Changing a minibinder against a Streptomyces tetratricopeptide repeat protein

Target, possibly one domain of the protein: MRVHRSGCRPRTMGEAFRKEGVDLQGAERCFTESVHLFRSVGDDYGLSGALGNLGILWRQQGLLRESTRNLAAAEDIFRSLTLERALAWTLREQAVISRHHGEYTSALSELDEAAALFATNDEPRGMA

Starting binder, 63 residues: MDFDLDDISDEEIEEFLEKIKKHSPDAYKQLMKNYKKLKKESGDEAVIFLKLYFDSFLPFFFP

Modelled complex:
């Protein structure tokens, strides 16, 4: 059963990243509703995107426990679907959290993997 | 949920769909299967699904 709510506007995450008319709560509502919708229809690609975006949004707000959970869930899906660019971005976000917790070896490992993924192929062959 | 659908043009959606089809054929197949299923239930729901899918990919795939 859907709950009818105003204020969910597409593009809100892009605006949050570019700091244009920042509506962080609107973005959170949109991606939360996206998670519900993608789960209900069984769309793992959409689900991974929505979970990853919530993770990034919560990291930017300092909600690191919530962010860690969502980024880990998104990472698992990105790896299983071989979505290398999305995985690389997720690893970079995870490295920020690792650095915050003083886990510098983990942060460097995450950044090294992300860089390798960006460098080796911007056109992931496993997705073809 | 009410959405402001004017934020994303038909041209942007078409360009997005072509990019997904080219770079992630399996994701495109799943997307289109789910879109068609939702469209049989409600055309408005199917459009919302496409626009939320577009928004979910922006930070990761099409910045």
């Amino acid at each position: 059963m859907r709950v009818h709510r105003s204020g969910c506007r597409p593009r809100t995450m892009g605006e949050a990243f570019r700091k244009e008319g920042v509506d962080l709560q609107g973005a959170e509502r949109c991606f939360t509703e996206s998670v519900h919708l993608f789960r209900s229809v069984g769309d793992d690609y959409g689900l991974s995107g929505a979970l990853g975006n919530l993770g990034i949004l919560w990291r930017q707000q300092g909600l690191l426990r919530e962010s860690t959970r969502n980024l880990a869930a998104a990472e698992d899906i990105f790896r299983s679907l071989t979505l290398e660019r999305a995985l690389a971005w997720t690893l970079r976000e995870q490295a920020v959290i690792s650095r915050h917790h003083g886990e510098y070896t983990s942060a460097l490992s995450e950044l090294d993997e992300a860089a390798a993924l960006f460098a080796t192929n911007d056109e992931p062959r496993g997705m073809a | 949920m009410d959405f402001d659908l004017d934020d994303i043009s038909d041209e942007e959606i078409e360009e997005f769909l072509e990019k997904i089809k080219k770079h992630s054929p399996d994701a495109y197949k799943q997307l289109m299967k789910n879109y068609k299923k939702l469209k049989k239930e409600s055309g408005d729901e199917a459009v919302i699904f496409l626009k939320l899918y577009f928004d979910s990919f922006l930070p990761f795939f099409f910045p």

The site combines the target's opening loop, M1 to M13, with a helical surface that includes L37, F38, Y45 and A86. The binder meets it with its own opening loop and mainly its second and third helices. All structures and outcomes here come from computation, and none has been measured. Each mutant is made from the running best and compared with it, and changed positions always belong to the binder.

In short, what is the expected effect on binding of E to K at position 45 and F to V at position 61?

Prediction: Essentially none, so the starting binder stays. Both positions are in the third helix. E45 lies against target R2 and F61 against target A86, whereas K45 only grazes target L37 and V61 target R85. The binder shifts, loosening its opening loop while its F60 reaches target M13. Gains may be offsetting losses.

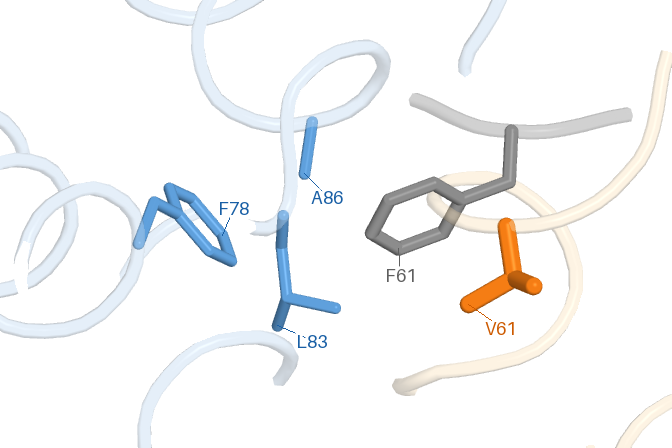
F to V at position 61 near target F78, L83 and A86, with the old side chain gray, the new one orange and target residues blue. The close-ups each come from a single predicted structure, whose polar contacts are dashed; only those that persist from model to model count as bonds in the text.

Briefly, what do D to N at position 7 and I to V at position 8 do to binding?

Prediction: They impair it, and both are dropped. In the opening loop, D7 forms a salt bridge with target R9 and a backbone hydrogen bond to target R11, while neutral N7 finds no lasting partner. The shorter V8 hardly reaches target P10, where I8 rests. Binder E12 also loses its salt bridge to target R11, suggesting a general loosening from this arginine-rich stretch.

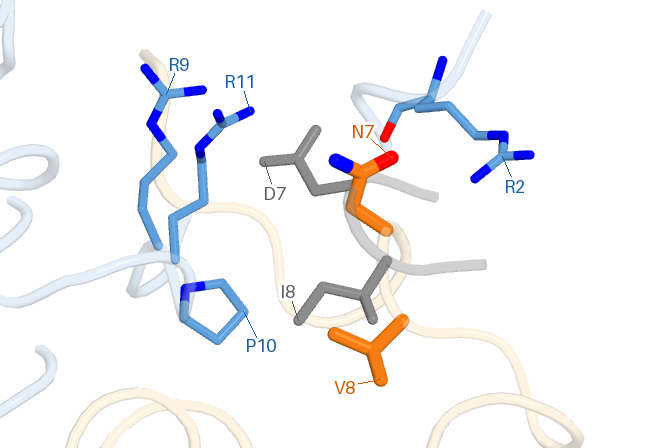
D to N at position 7 and I to V at position 8, with target R9, P10 and R11.

Which binds more strongly, the running best or a mutant with D to E at position 7 and L to A at position 38?

Prediction: The running best, by far. The mutant has no reliable modelled placement, so its contacts cannot be read. Glutamate lengthens the side chain that pairs with target R9, and alanine trims the second-helix leucine that covers target V41. Either could be responsible.

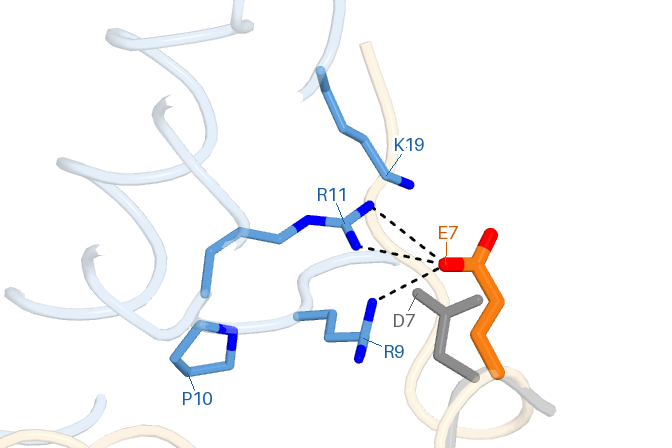
D to E at position 7, with target R9, P10 and R11.

Would you expect F to Y at position 3 and F to M at position 57 to loosen the binder's hold?

Prediction: No, the modelled hold tightens, and this mutant becomes the running best. In the opening loop, F3 rests on target C8, while Y3 just brushes target R9 and T12. In the third helix, M57 keeps the phenylalanine's contact with target Y45 and adds target G46. Flexible methionine may fit this surface better than a rigid ring, though neither change is tested alone.

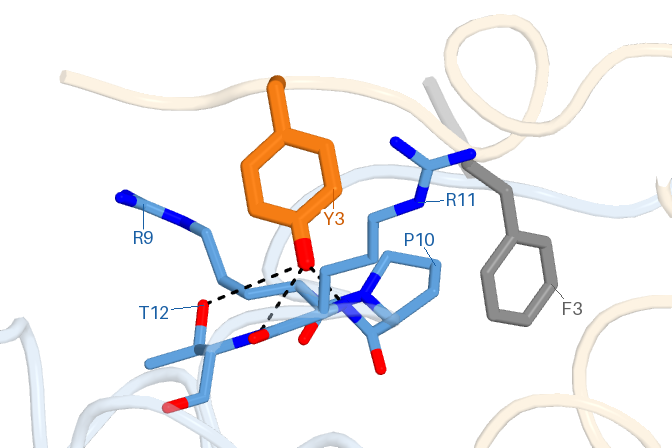
F to Y at position 3 near target R9 and T12, with the old binder laid onto the new pose.

Is binding tighter or looser after Y to H at position 3 and L to E at position 38?

Prediction: Looser, so neither is kept. H3 loses the tyrosine's light contacts, and E38 meets target M1 instead of target V41. A carboxylate is a poor substitute for leucine beside a valine, which may explain the loss, even though binder F49 now reaches target V41 and binder E45 pairs with target R5.

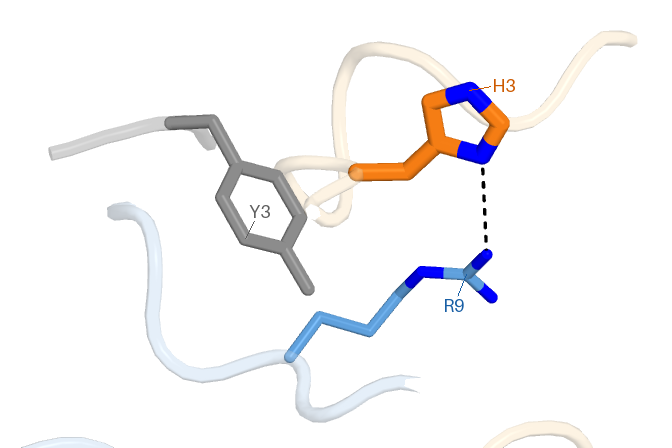
Y to H at position 3 near target R9, with the old binder overlaid on the new pose.

What is the binding outcome of S to H at position 24 and Y to F at position 53?

Prediction: An improvement, and both changes join the running best. Loop residue 24 only skims target L83 before and after. In the third helix, F53 sits against target F38, D43, Y45 and G46 just as tyrosine does, so the hydroxyl seems unnecessary. Binder F49, D55 and F60 gain contacts with target D43, C8 and M13 respectively, while binder Q30 loses a hydrogen bond to target D44. The benefit may lie in this resettling, since the changed residues' own contacts do not explain it.

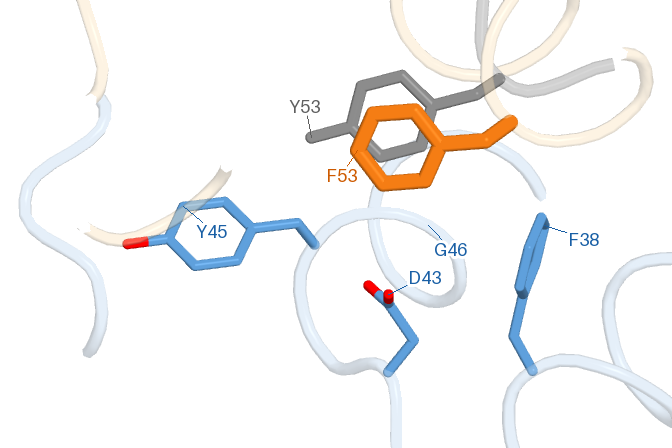
Y to F at position 53, with target F38, D43, Y45 and G46.

What effect on binding is expected from M to Y at position 1 and D to H at position 7?

Prediction: No real effect, and the running best stands. Position 1 trades faint contacts with target R2 and E33 for one with target L37. D7 touches target S6 and forms a salt bridge with target R9, whereas H7 simply lies against that arginine. The salt bridge therefore appears replaceable, at least in this pairing.

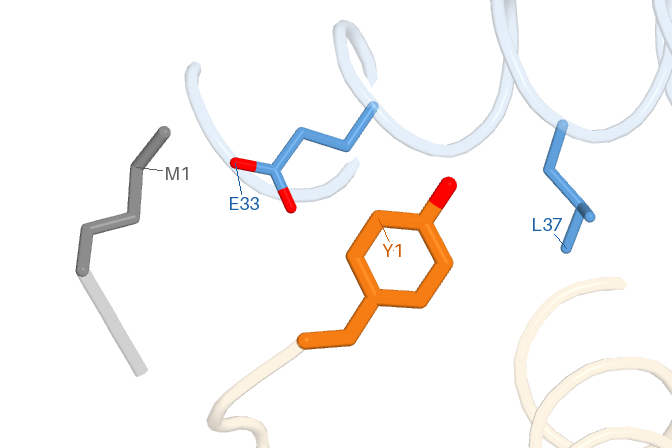
M to Y at position 1 near target E33 and L37, with the old binder laid onto the new pose.

In brief, how do D to E at position 2 and P to S at position 59 affect binding?

Prediction: Hardly at all, so they are not adopted. E2 keeps its charge and stays against target R2, but loses the packing and backbone hydrogen bond that D2 has with target H4. In the third helix, P59 rests on target T12 and M13, while S59 makes only glancing contacts nearby. Neither lost interaction seems essential.

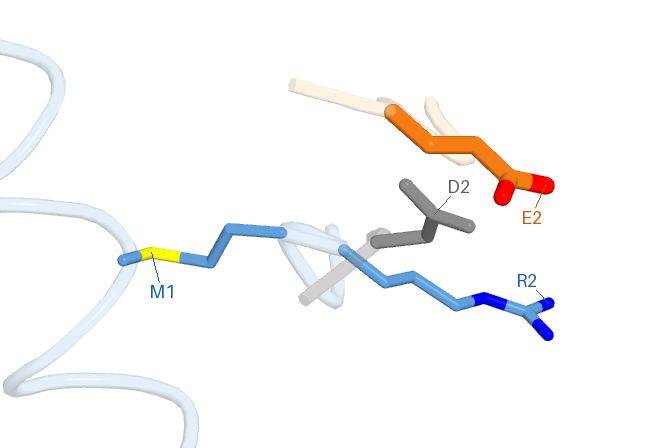
D to E at position 2 near target M1 and R2, with the old binder overlaid on the new pose.

Rank M to F at position 1 with F to Y at position 53 against the running best: which binds more strongly?

Prediction: Neither; they look equivalent, and the running best stays. F1 settles on target V3, R29 and E33, a fuller contact than methionine makes, and binder D7 gains a salt bridge with target R5. Y53 has the same neighbours as F53. Either ring seems to suit that site, and the added loop contacts bring no net gain.

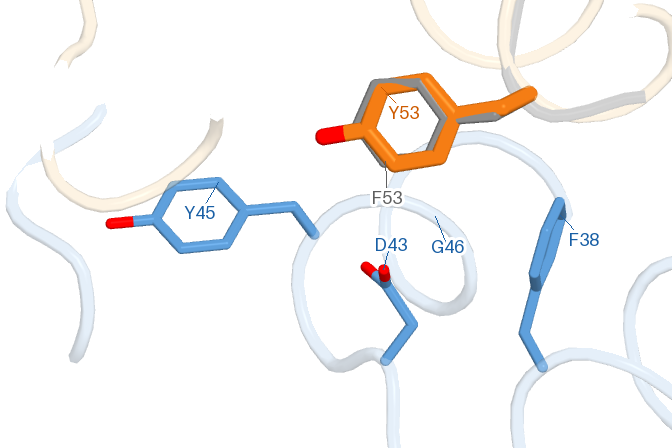
F to Y at position 53, with target F38, D43, Y45 and G46.

Would you expect D to L at position 7 and F to K at position 53 to weaken the hold?

Prediction: Yes, greatly, and both are discarded. L7 cannot form the salt bridge with target R9 and only grazes target S6. K53 gains a salt bridge with target D43 and still touches target F38, but leaves target Y45 and G46. Binder N34 and L38 also lose their hold on target D43 and V41 respectively. A charge pair probably cannot replace a ring here, though the loop change may contribute.

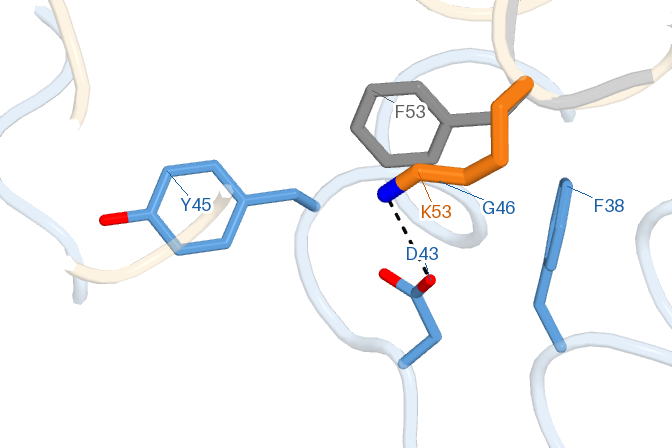
F to K at position 53, with target F38, D43, Y45 and G46.

Tighter or looser binding after I to L at position 48 and S to P at position 56?

Prediction: Much looser, with no dependable modelled arrangement, so the running best remains. Both positions are in the third helix. I48 only brushes target M1 and V3, but S56 fits against target G49 and A50 and makes a backbone hydrogen bond to target N53. Proline lacks an amide hydrogen and tends to bend helices, making it the likelier cause.

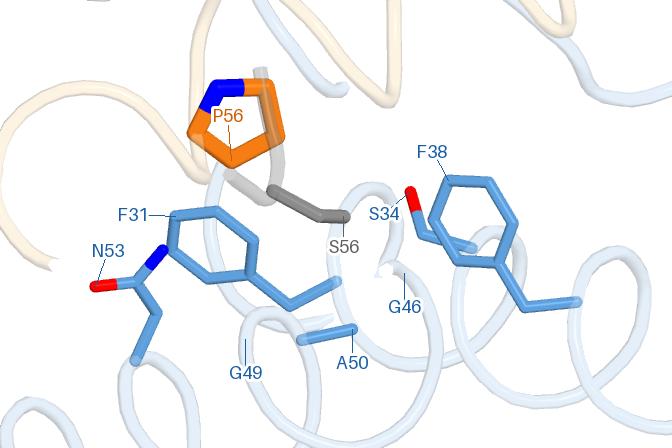
S to P at position 56, with target F38, G49, A50 and N53.

What happens to binding with D to Q at position 4 and F to A at position 53?

Prediction: A reduction, and neither is carried forward. D4 lies against target R5, while uncharged Q4 has no stable partner. A53 retains only target F38, leaving target D43, Y45 and G46. Binder F60 gains contacts with target N53 and I56, but these apparently cannot make up for the missing ring and loop contact.

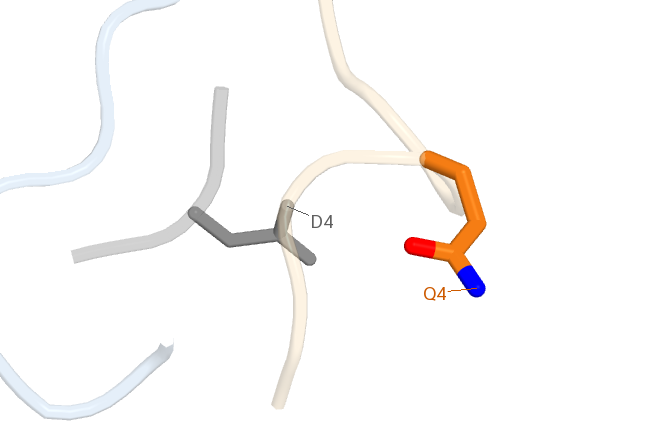
D to Q at position 4, with the old binder laid onto the new pose and no target residue near enough to draw.

What should Y to F at position 3 and L to I at position 31 do to binding?

Prediction: They are expected to diminish it, so both are left out. Y3 rests on target V3 in the running best, whereas F3 lies on target C8 and R9, and binder D55 loses its packing on target C8. Second-helix position 31 scarcely meets target D43 either way. The rearranged loop may be the cost, or isoleucine may suit the helix less well.

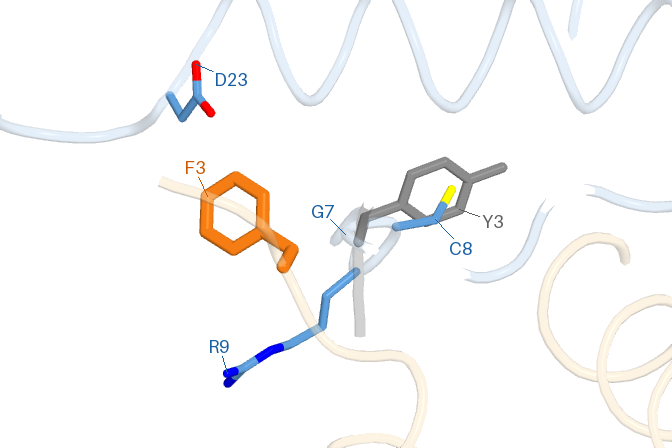
Y to F at position 3 near target C8 and R9, with the old binder overlaid on the new pose.

Briefly, how does binding respond to D to S at position 2 and H to N at position 24?

Prediction: It is impaired, and the running best stands. S2 loses the aspartate's contacts with target R2 and H4, while N24 remains peripheral, skimming target Y45 as well as L83. Since glutamate is tolerated at position 2, an acid near target R2 may be useful, but losing the histidine could also matter.

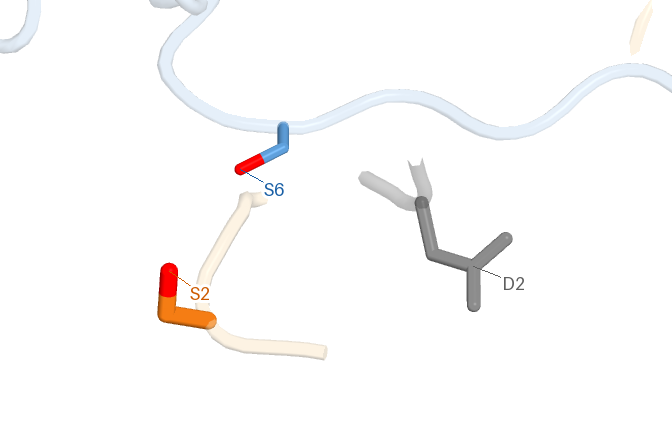
D to S at position 2 near target S6, with the old binder laid onto the new pose.

Which holds the target more strongly, the running best or a mutant with Y to T at position 3 and I to W at position 8?

Prediction: They look about equal, so nothing is adopted. T3 gives up the contact with target V3. Where I8 only brushes target R11, the broad ring of W8 lies against target R9, which binder D55 also reaches as the binder shifts. One loop contact may be substituting for another.

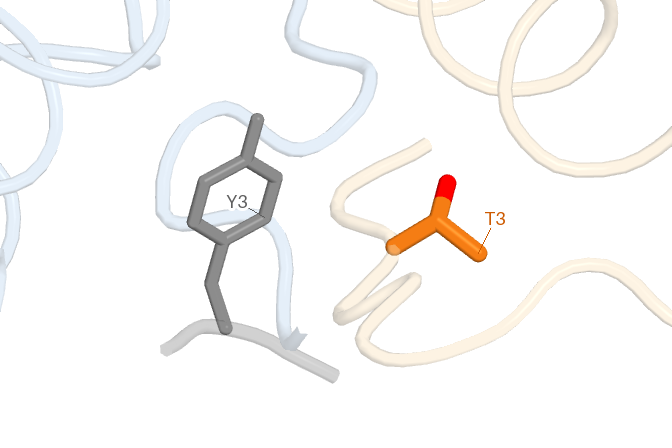
Y to T at position 3, with the old binder overlaid on the new pose and no target residue close enough to show.

Would you expect L to R at position 5 and F to M at position 61 to loosen the hold?

Prediction: No, the modelled hold is about unchanged, as is the running best. L5 hardly touches target V3, and R5 in the binder finds no regular partner. F61 rests on target L83 with a backbone hydrogen bond to target R85, while M61 turns to target Y45. As with valine earlier, position 61 seems to manage without a ring.

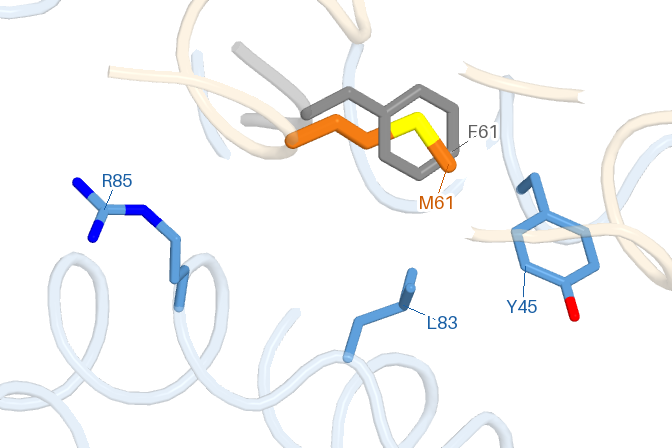
F to M at position 61, with target Y45, L83 and R85.

Is binding tighter or looser with Q to S at position 30 and L to Y at position 52?

Prediction: Looser, and both are dropped. In the second helix, Q30 touches target D43 and hydrogen bonds to the backbone of target G42, while the shorter S30 meets target Y45 instead. In the third helix, Y52 turns leucine's light contacts into packing on target C30, E33, S34 and L37, with a hydrogen bond to target E33. The glutamine's bond may be worth more, or the tyrosine may crowd the interface.

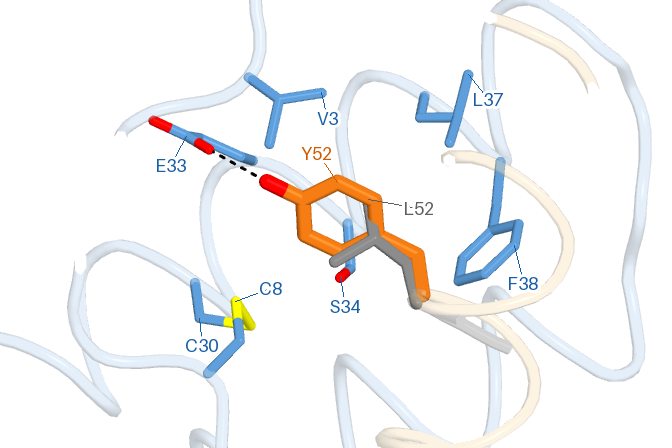
L to Y at position 52, with target C30, E33, S34 and L37.

What is the binding outcome of D to A at position 26 and S to D at position 56?

Prediction: A large reduction, so the running best stays. Second-helix position 26 only grazes target Y45 in both forms. D56 gains a salt bridge with target R5 and a hydrogen bond to target S34, but loses serine's contacts with target G49 and N53 and presses against target F31 and F38. Burying a charge beside those rings probably costs more than the new bonds return.

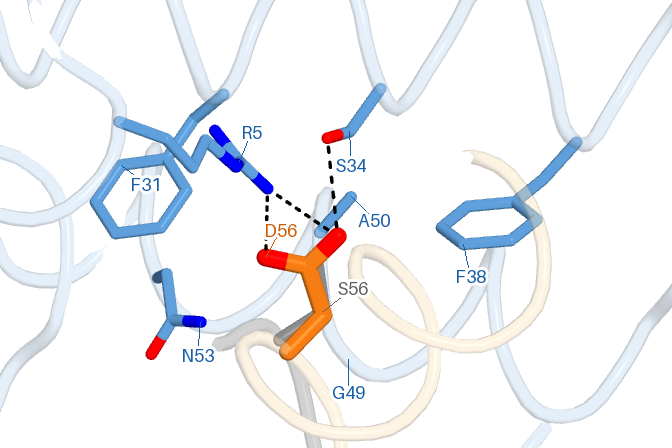
S to D at position 56, with target R5, F31, S34, F38 and A50.

In short, what is the expected effect of D to M at position 55 and F to I at position 60?

Prediction: No meaningful effect, and neither is kept. In the third helix, M55 still touches target C8 but loses the aspartate's hydrogen bond to that backbone and its salt bridge with target R11. I60 keeps the phenylalanine's contacts with target M13, G49, F78 and A86, losing only G52. A smaller hydrophobic side chain seems sufficient in this pocket.

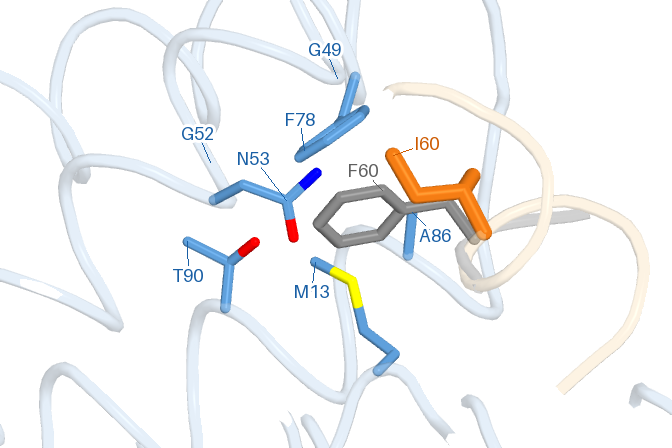
F to I at position 60, with target M13, G49, G52, F78 and A86.

The best design overall carries F to Y at position 3, S to H at position 24, Y to F at position 53 and F to M at position 57. It is predicted to bind far better than the start, with a confidently modelled interface.

Its sequence: MDYDLDDISDEEIEEFLEKIKKHHPDAYKQLMKNYKKLKKESGDEAVIFLKLFFDSMLPFFFP

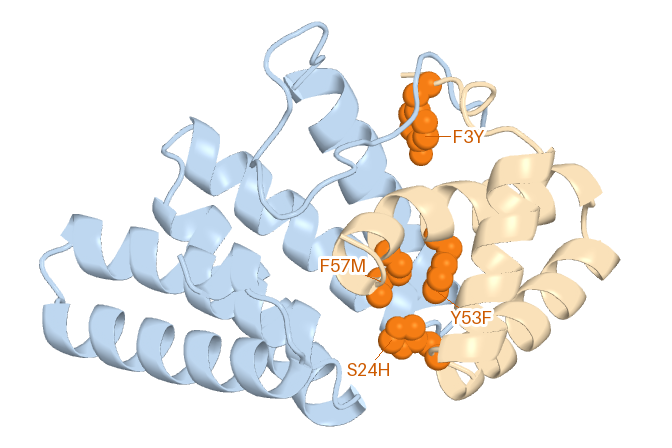
The whole final complex, with the target pale blue, the binder pale orange and the side chains that differ from the start as orange spheres.

What does this target want from a binder? Because every mutant pairs two changes, the preferences for single positions are inferences. The predictions favor an interface built on the binder's third helix: an aromatic ring at 53 against target F38, Y45 and G46, a small serine at 56 against target G49 and A50, and a hydrophobic side chain at 60 near target M13, F78 and A86. Methionine at 57 belongs to an improving pair, and binder F49, never varied, covers target L37 and F38.

From the second helix, the predictions favor keeping leucine at 38 on target V41 and glutamine at 30 reaching the backbone of target G42, alongside binder N34 bonded to target D43. They also favor retaining histidine at 24. In the opening loop, acids at 2, 4 and 7 suit the target's arginines, although histidine can serve at 7 and glutamate there belongs to a much poorer pair. Positions 1, 5, 55, 59 and 61 appear more forgiving.

The predictions argue against lysine or alanine at 53, proline or aspartate at 56, and alanine or glutamate at 38. They also caution against judging a change by its new bonds alone, since mutants gaining salt bridges at 53 and 56 are among the weakest modelled binders.